A minibinder for a HIT family protein, mutant by mutant

The target was a HIT family protein from an Erysipelotrichaceae bacterium: MCVFCKIAKHEIPSKVVYEDDVVLAFLDIQPVTKGHTLIIPKKHYANYAETPSDVVARVHEVAVLLTKRYDEVLKPAGFNLLSNMHEAAGQTMFHTHFHLIPRYDENDGLLLKFSHLSDADCSAEECQKLMQK

The starting design was this 68-residue minibinder: QSAEDARRAEEFIAAAREELREAKAKGTRALLDTGRDLTEEFERRFPAEEFPDQTNEFLLVLLYYMSW

Folding the sequences together gives this model.
């Protein structure tokens, strides 16, 4: 029982901004900015890492197309493109989706917060050595 | 009977909306646990084959809080 699958099949209505045989893009119903868009594969995959590379490629082609449309229509100052993988990253819907979020300035609704780890917690040199094994 | 069952499904959905709102304020773990528990209970009490409209309504409530 997946709401994105039903939206992709047009069983639940959505505000579609792009559609082809592989992907659907529609406006988020609780947007963080004007034009906050979800781009989904029509087929069900649990997250980005589980999604076939040709499907991911199509998502990114559509994302680029939409940024050009939004530049003309909404005139944002920039965009974030993101996809959360697993609970720890904040994934709450387990059907692959990409957020395309037009950004305007410090008055928009997307707030990003960062803390930096100490070298004792996670050094780039240590991570590099682990990835080379 | 069918109308009463539909009313009970709608009452479940209204309560679920409030539980999800409260869980979202507590953080992602609470939201996921609440969404999973509500989904399992909804599916058990209101099979999608018998309650297609209420199933779609419930799914839209989940989407409102759980689209990340």
């Amino acid at each position: 029982m997946c709401v994105f699958c039903k939206i992709a099949k047009h069983e639940i209505p959505s505000k579609v901004v792009y559609e082809d045989d592989v992907v659907l893009a529609f406006l988020d119903i609780q947007p963080v900015t004007k034009g906050h868009t979800l781009i989904i594969p029509k087929k069900h995959y649990a997250n980005y890492a589980e999604t076939p590379s040709d499907v991911v490629a199509r998502v990114h082609e559509v994302a680029v197309l939409l940024t050009k449309r939004y530049d003309e229509v909404l005139k944002p100052a920039g965009f974030n493109l993101l996809s959360n993988m697993h609970e720890a990253a904040g994934q709450t819907m387990f059907h692959t989706h990409f957020h395309l979020i037009p950004r305007y300035d410090e008055n928009d609704g997307l707030l990003l917060k960062f803390s930096h780890l100490s070298d004792a917690d996670c050094s780039a040199e240590e991570c590099q050595k682990l990835m080379q094994k | 009977q069918s109308a009463e069952d539909a009313r009970r499904a709608e009452e479940f959905i209204a309560a679920a909306r409030e539980e999800l709102r409260e869980a979202k304020a507590k953080g992602t773990r609470a939201l996921l646990d609440t969404g999973r528990d509500l989904t399992e209970e909804f599916e058990r009490r209101f099979p999608a084959e018998e309650f297609p409209d209420q199933t779609n309504e419930f799914l839209l409530v989940l989407l409102y809080y759980m689209s990340w």

The binder's third helix lay across a largely nonpolar target patch that included Met1, Val3, Phe4, Ile12 and Ile29. The binder's tail, ending in Ser67 and Trp68, reached the target's His97 and His99, while its second helix met the target's Glu87, Thr92 and Phe94. All structures and effects here came from computation, not from experiment. Each mutant was built on the best design so far, called the baseline.

We begin with K24Q, F58Y, L59R and L63M. This mutant was predicted to bind far more weakly than the baseline. It could not be placed reliably, so its contacts were unknown. Binder Leu59 had rested against the target's Met1, Val3, Lys6 and Ile12, and a long, positive arginine may have suited those neighbors poorly.

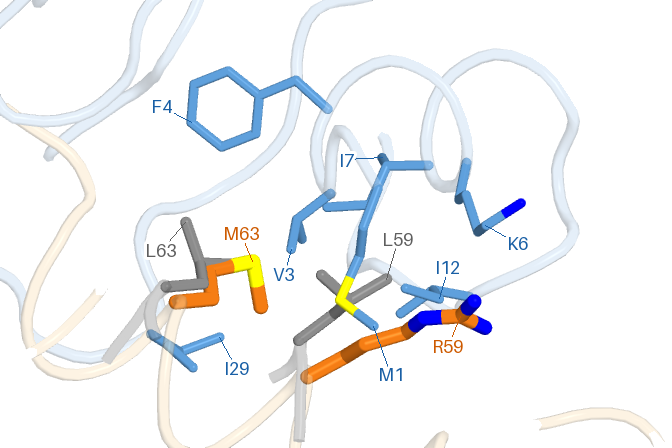
L63M and L59R near target Val3, Phe4, Lys6 and Ile12, with old side chains gray, new ones orange and target residues blue. Dashes in these pictures mark polar contacts in a single prediction; the text follows the consensus of the predictions, so the two can differ.

With L32D engineered into the binder, the target was expected to find it a far looser partner. The leucine had nestled against the target's Glu87, Thr92 and Phe94. Aspartate kept only Glu87, bringing like charges together, and binder Arg29 stopped packing against that glutamate. Repulsion and lost nonpolar contact probably both contributed.

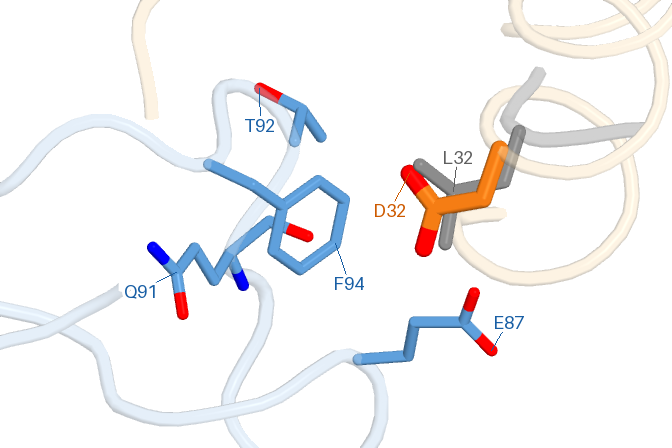
L32D beside target Glu87, Gln91, Thr92 and Phe94.

As a variant of the baseline, K26R was modelled as about equally effective. The swap preserved a positive charge in a loop, where neither side chain consistently reached the target. It was not kept.

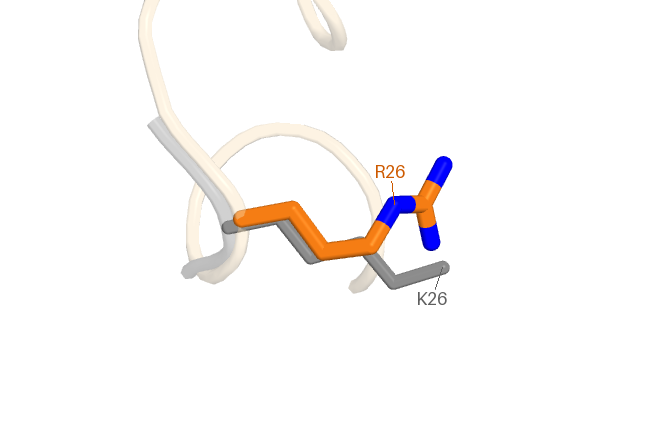
K26R, with no target residue close enough to draw.

Next came E19A, T28V, E40D and E49D. This mutant was predicted to bind about as strongly as the baseline, which stayed in place. Binder Val28, like the similarly shaped threonine, only grazed the target around Glu87 and Thr92. The other positions made no lasting contact.

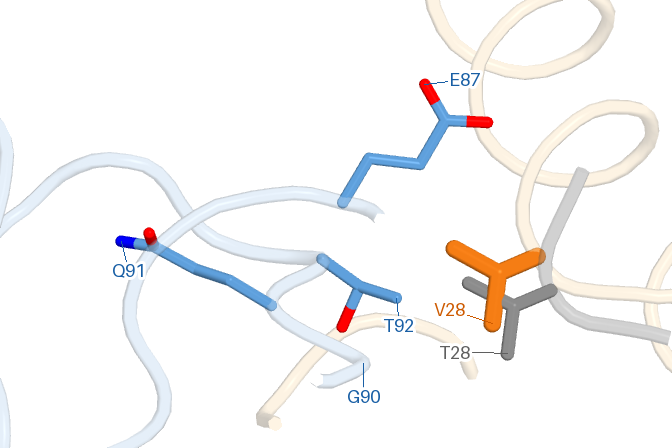
T28V near target Glu87, Gly90, Gln91 and Thr92.

Introducing K24M, L32M, N56K and L63I gave the target a far looser predicted partner, with no dependable bound arrangement. Binder Asn56 had hydrogen-bonded to the target's Lys6, so a lysine there may have been repelled. The contacting binder residues Leu32 and Leu63 also changed shape, leaving the cause unresolved.

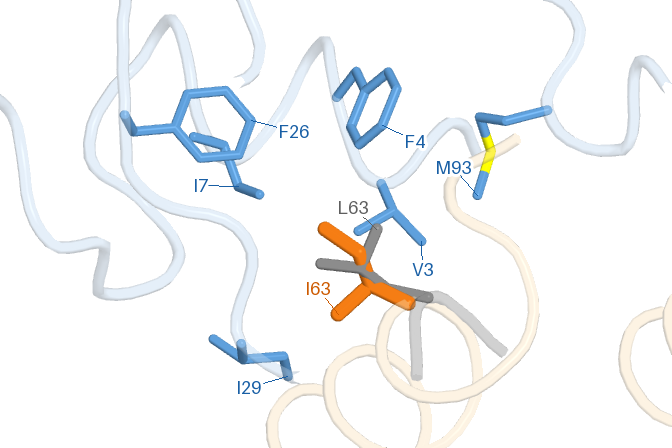
L63I among target Val3, Phe4, Ile7, Phe26 and Ile29.

The variant carrying Q1P, T28V, A48E and Y64R was a stronger binder in the predictions. In a binder loop, Glu48 formed a salt bridge to the target's Lys6, where alanine had offered no steady contact. Binder Arg64 stayed against the target's Gln30 but gave up the tyrosine's hydrogen bond to it and its contact with target Ile29. Binder Pro1 and Val28 made little or no contact. The salt bridge was a plausible source of the gain, though it was not tested alone. All four mutations entered the baseline.

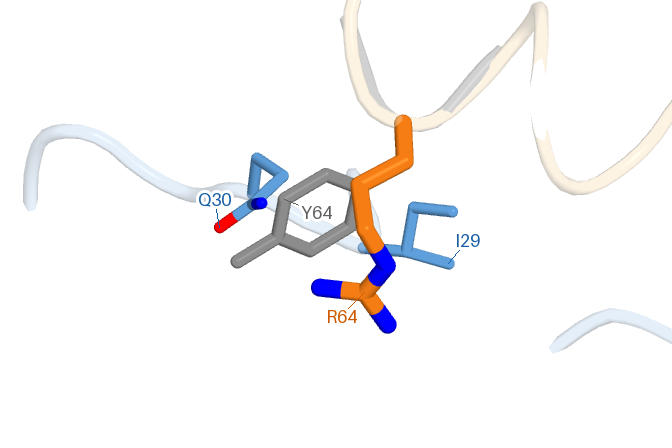
Y64R beside target Ile29 and Gln30.

E43F, N56Q, L63M and S67T were evaluated together. This mutant was computed to bind more weakly than the baseline. Binder Gln56 met the target's Pro13 in place of Lys6 and Ile12, and binder Met66 left the target's Thr92. Binder Met63 added target Ile7, and binder Thr67 gained target Phe4 and a hydrogen bond to Asp28, but these additions apparently did not compensate.

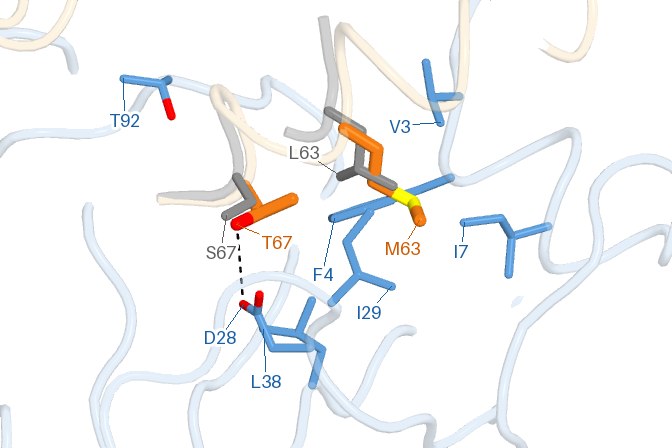
S67T and L63M with target Phe4, Ile7, Asp28, Ile29 and Thr92.

With E43R, N56D, L59Q and R64A built in, the binder was expected to be a far looser partner. Its Asp56 lacked the asparagine's hydrogen bond to target Lys6. Its Gln59 bonded to that lysine instead, but set a polar amide against the target's Val3 and Ile12, possibly at a cost. The binder's Ser67 also lost its backbone hydrogen bond to target Thr92.

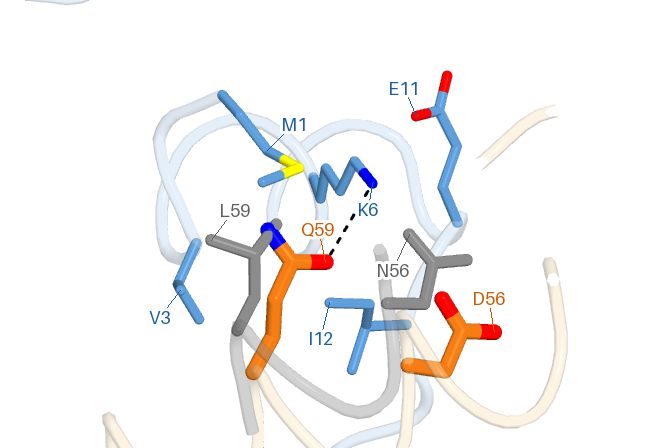
L59Q and N56D near target Val3, Lys6, Glu11 and Ile12.

On its own, E40D made an about equally effective binder, by prediction. It shortened an acidic side chain in the second helix that had no regular contact with the target before or after. The baseline was retained.

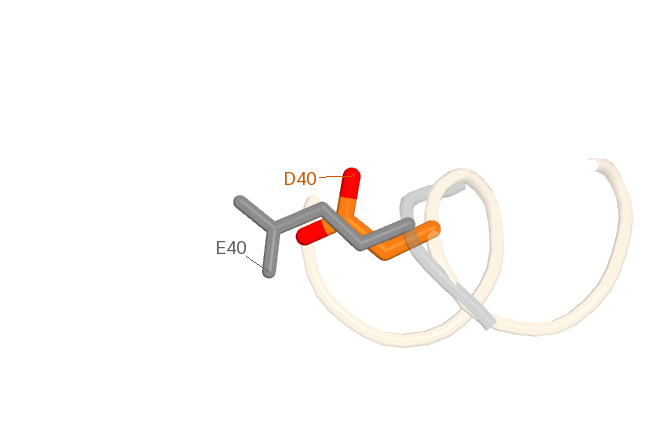
E40D, with no target residue near enough to appear.

The next mutant combined E43D, E48W, S67T and W68T. It was predicted to bind far more weakly than the baseline. The large ring of binder Trp68 had sat among the target's Val32, His36, Leu82, His99 and Ile101. Threonine made hydrogen bonds around target Gly90 and Thr92 but replaced none of that packing. This was a likely cause, although the binder also lost its salt bridge from position 48 to target Lys6 and the backbone hydrogen bonds of position 67.

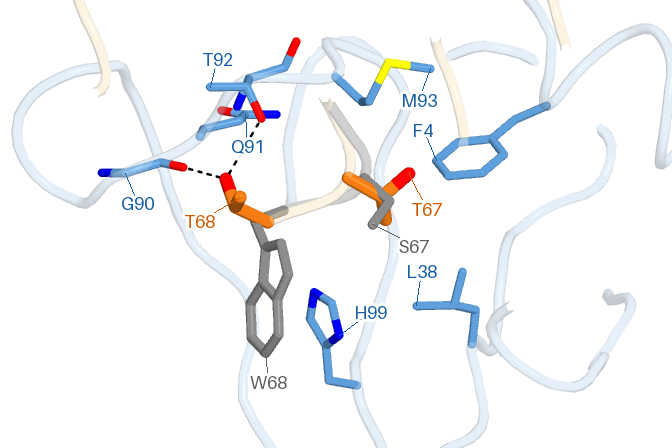
W68T and S67T with target Leu38, Gly90, Thr92, Met93 and His99.

When L59A was introduced, the target was predicted to find the binder a tighter partner. Leucine had pressed against the target's Met1, Val3, Lys6 and Ile12, which alanine merely brushed. Elsewhere, binder Glu43 gained a hydrogen bond to the backbone of target Met1, and binder Leu60 reached target Pro13. The smaller side chain may have let the third helix settle more comfortably, even though binder Glu48 now approached the like charge of target Glu11. This mutant became the baseline.

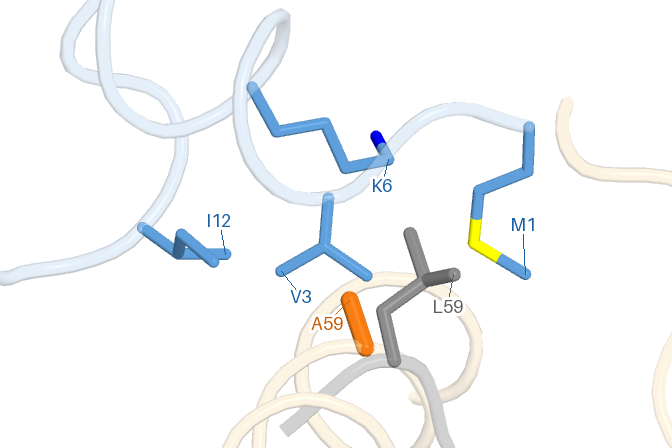
L59A facing target Met1, Val3, Lys6 and Ile12.

As a variant of that baseline, the mutant with E43M, N56F, L63M and S67T was modelled as a far weaker binder. Nonpolar side chains at binder positions 43 and 56 could not supply the former hydrogen bonds to the target's Lys6 and the backbone of its Met1 and Glu11. Binder Leu60 also came away from target Ile12 and Pro13, suggesting that this end of the helix had lost its seating.

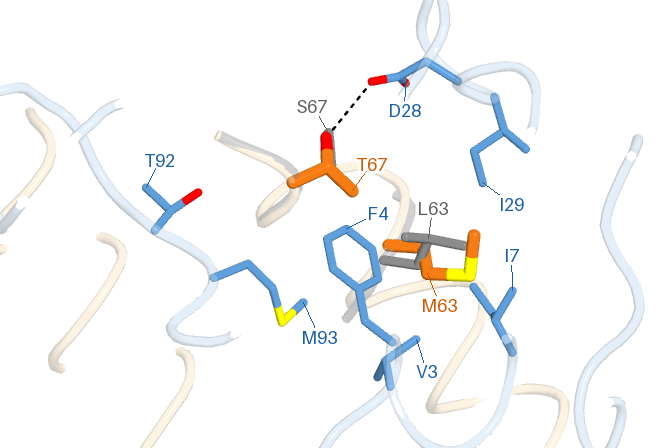
S67T and L63M near target Val3, Phe4, Asp28, Ile29 and Met93.

L38A was evaluated next. This binder was computed to bind about as strongly as the baseline and was not adopted. Neither leucine nor alanine at this second-helix position steadily engaged the target.

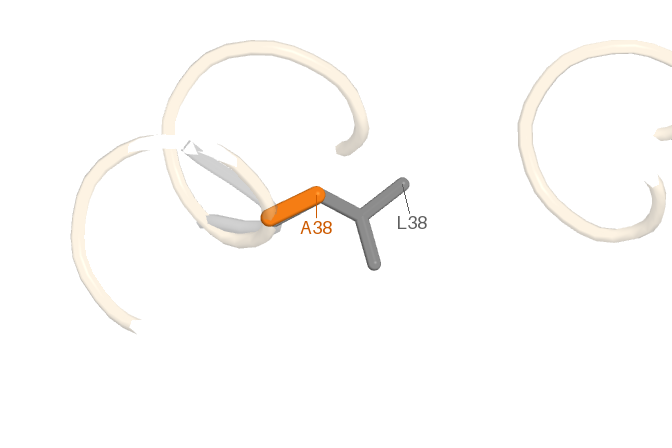
L38A, with no target residue within drawing distance.

Engineering in L60P made the binder a far looser predicted partner. Proline kept the leucine's contact with target Ile12 but lost Pro13, and binder Leu63 slipped off target Ile7. Proline lacks the backbone hydrogen that helps hold a helix together, so it probably distorted the third helix.

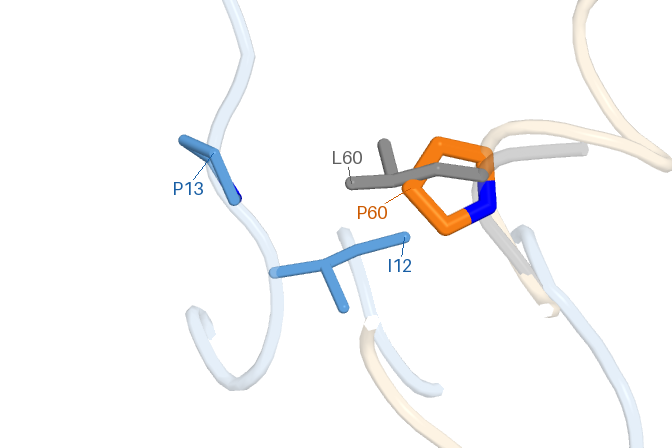
L60P beside target Ile12 and Pro13.

The variant with A15R, R17A, L60M and L63F was computed to be a stronger binder of the target. Binder Phe63 retained the leucine's contacts with target Val3, Phe4, Ile7 and Ile29 and extended to the target's Phe26 and Leu38, suggesting that the ring filled this hydrophobic pocket more fully. Binder Met60 still lay against target Ile12 and Pro13, while binder positions 15 and 17 remained outside the interface. Although binder Ser67 lost its backbone bond to target Thr92, all four mutations were carried forward.

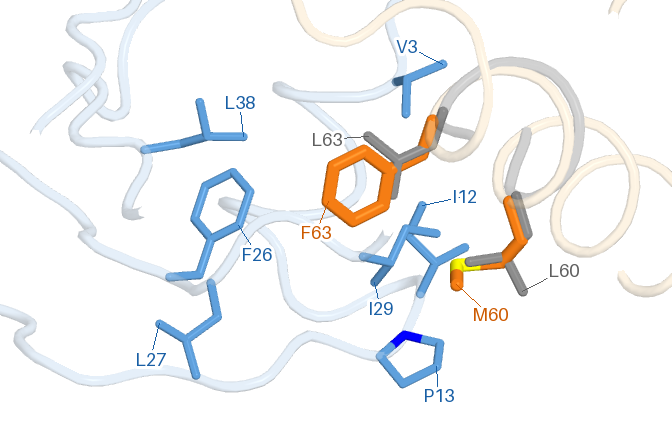
L63F and L60M with target Val3, Ile12, Pro13, Phe26, Ile29 and Leu38.

Then came N56Q, A59G, Y65K and S67E. This mutant was predicted to bind far more weakly than the baseline, and no trustworthy complex emerged to explain why. Binder Ser67 had hydrogen-bonded to the target's Asp28, so glutamate might have brought both crowding and repulsion. Glycine might also have destabilized the binder's helix.

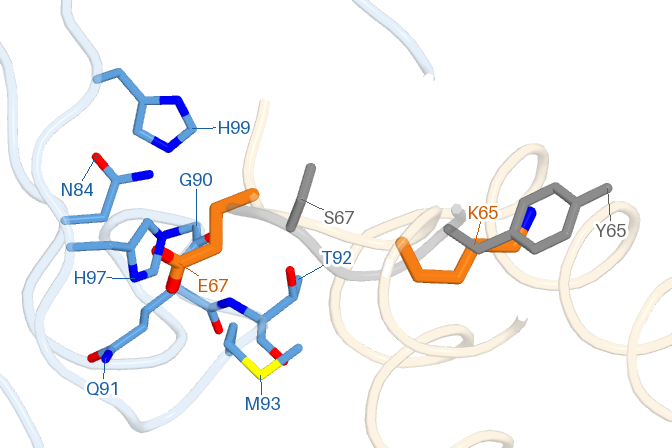
S67E and Y65K laid onto the earlier design's pose, near target Asn84, Thr92, His97 and His99.

Given E19A, F51N, A59L and F63L, the binder was expected to be a far looser partner. Its restored Leu63 fell short of the target's Ile7, Phe26 and Leu38. With leucine also back at position 59, binder Glu43 lost its bond to target Met1 and binder Met60 lost target Pro13. This fitted a preference for less bulk at 59 and more at 63, though the mutations outside the interface could have affected the fold.

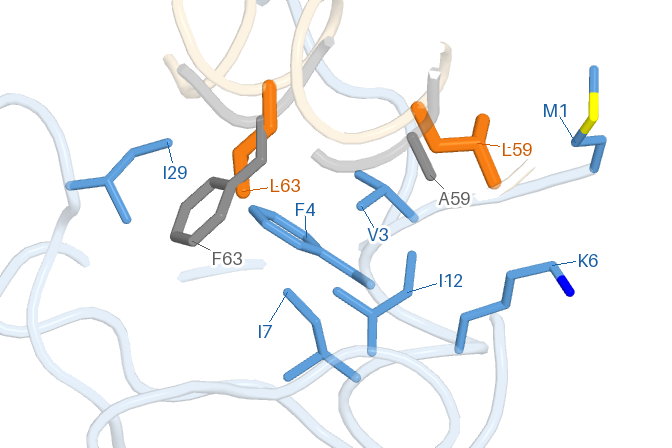
F63L and A59L among target Met1, Val3, Phe4, Ile12 and Ile29.

The variant bearing N56D, F58M, Y65W and S67A was a weaker predicted binder than the baseline. Binder Ala67 touched target Phe4 but lost the serine's side-chain hydrogen bond to target Asp28 and its backbone bonds to His97 and His99. Binder Trp68 also withdrew from target Leu82 and Ile101. The disturbed tail seemed to outweigh a salt bridge from binder Asp56 to target Lys6 and closer contact between binder Trp65 and target Gln30.

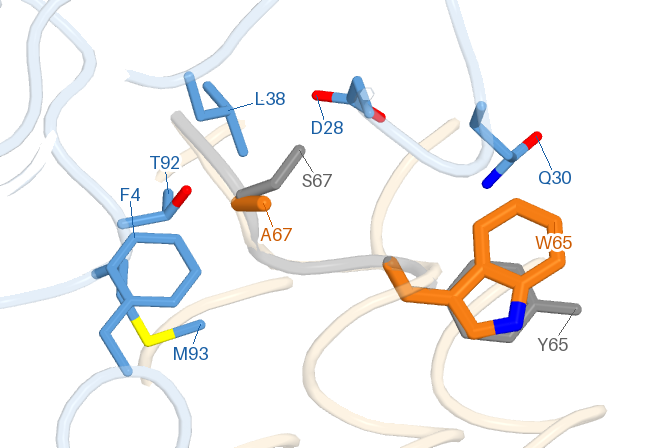
S67A and Y65W with target Phe4, Asp28, Gln30 and Thr92.

F63V was evaluated alone. This mutant was predicted to bind more weakly than the baseline. Valine held on to the target's Val3 and Phe4 but no longer reached its Ile7, Phe26, Ile29 or Leu38. As a single mutation, it supported the idea that this pocket favored a large side chain.

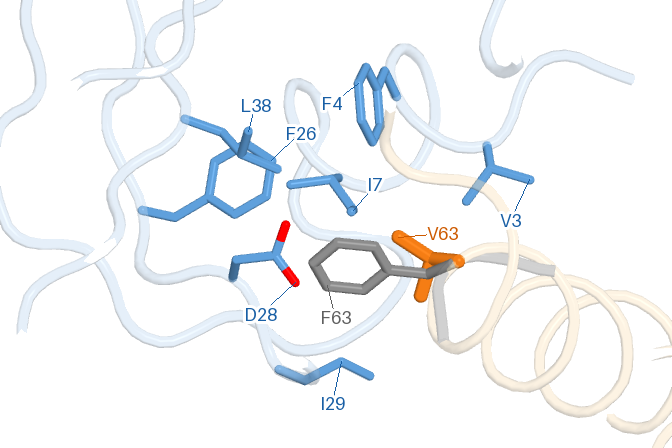
F63V with target Val3, Phe4, Ile7, Phe26, Ile29 and Leu38.

The best design overall carried Q1P, A15R, R17A, T28V, A48E, L59A, L60M, L63F and Y64R. Its interface was modelled with confidence, and it was predicted to bind far more strongly than the starting design.

Its sequence was: PSAEDARRAEEFIARAAEELREAKAKGVRALLDTGRDLTEEFERRFPEEEFPDQTNEFAMVLFRYMSW

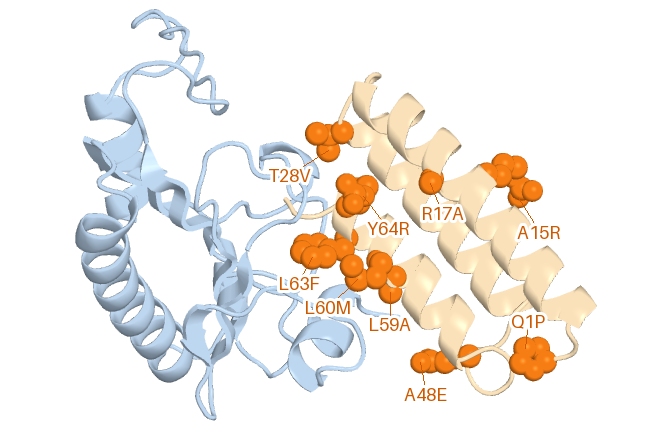
The whole final complex, with the target pale blue, the binder pale orange and side chains that differ from the start as orange spheres.

So what did this target want? Along the binder's third helix, the predictions favored a small alanine at 59, a helix-compatible nonpolar residue at 60, and phenylalanine at 63 reaching toward target Phe26 and Leu38. On the second helix, they favored leucine over aspartate at 32, beside target Glu87 and Phe94. Single mutations supported each of these preferences.

Less certainly, because the evidence came from combined mutations, they favored a binder tail with Ser67 for hydrogen bonding and Trp68 for broad aromatic packing. They also favored polar binder residues Glu43, Glu48 and Asn56 facing the target's Met1 backbone and Lys6. Changes tested at binder positions 26, 38 and 40 made little difference. The predictions argued against an acid at 32, bulk at 59, proline at 60 and small side chains at 63 or, probably, 68.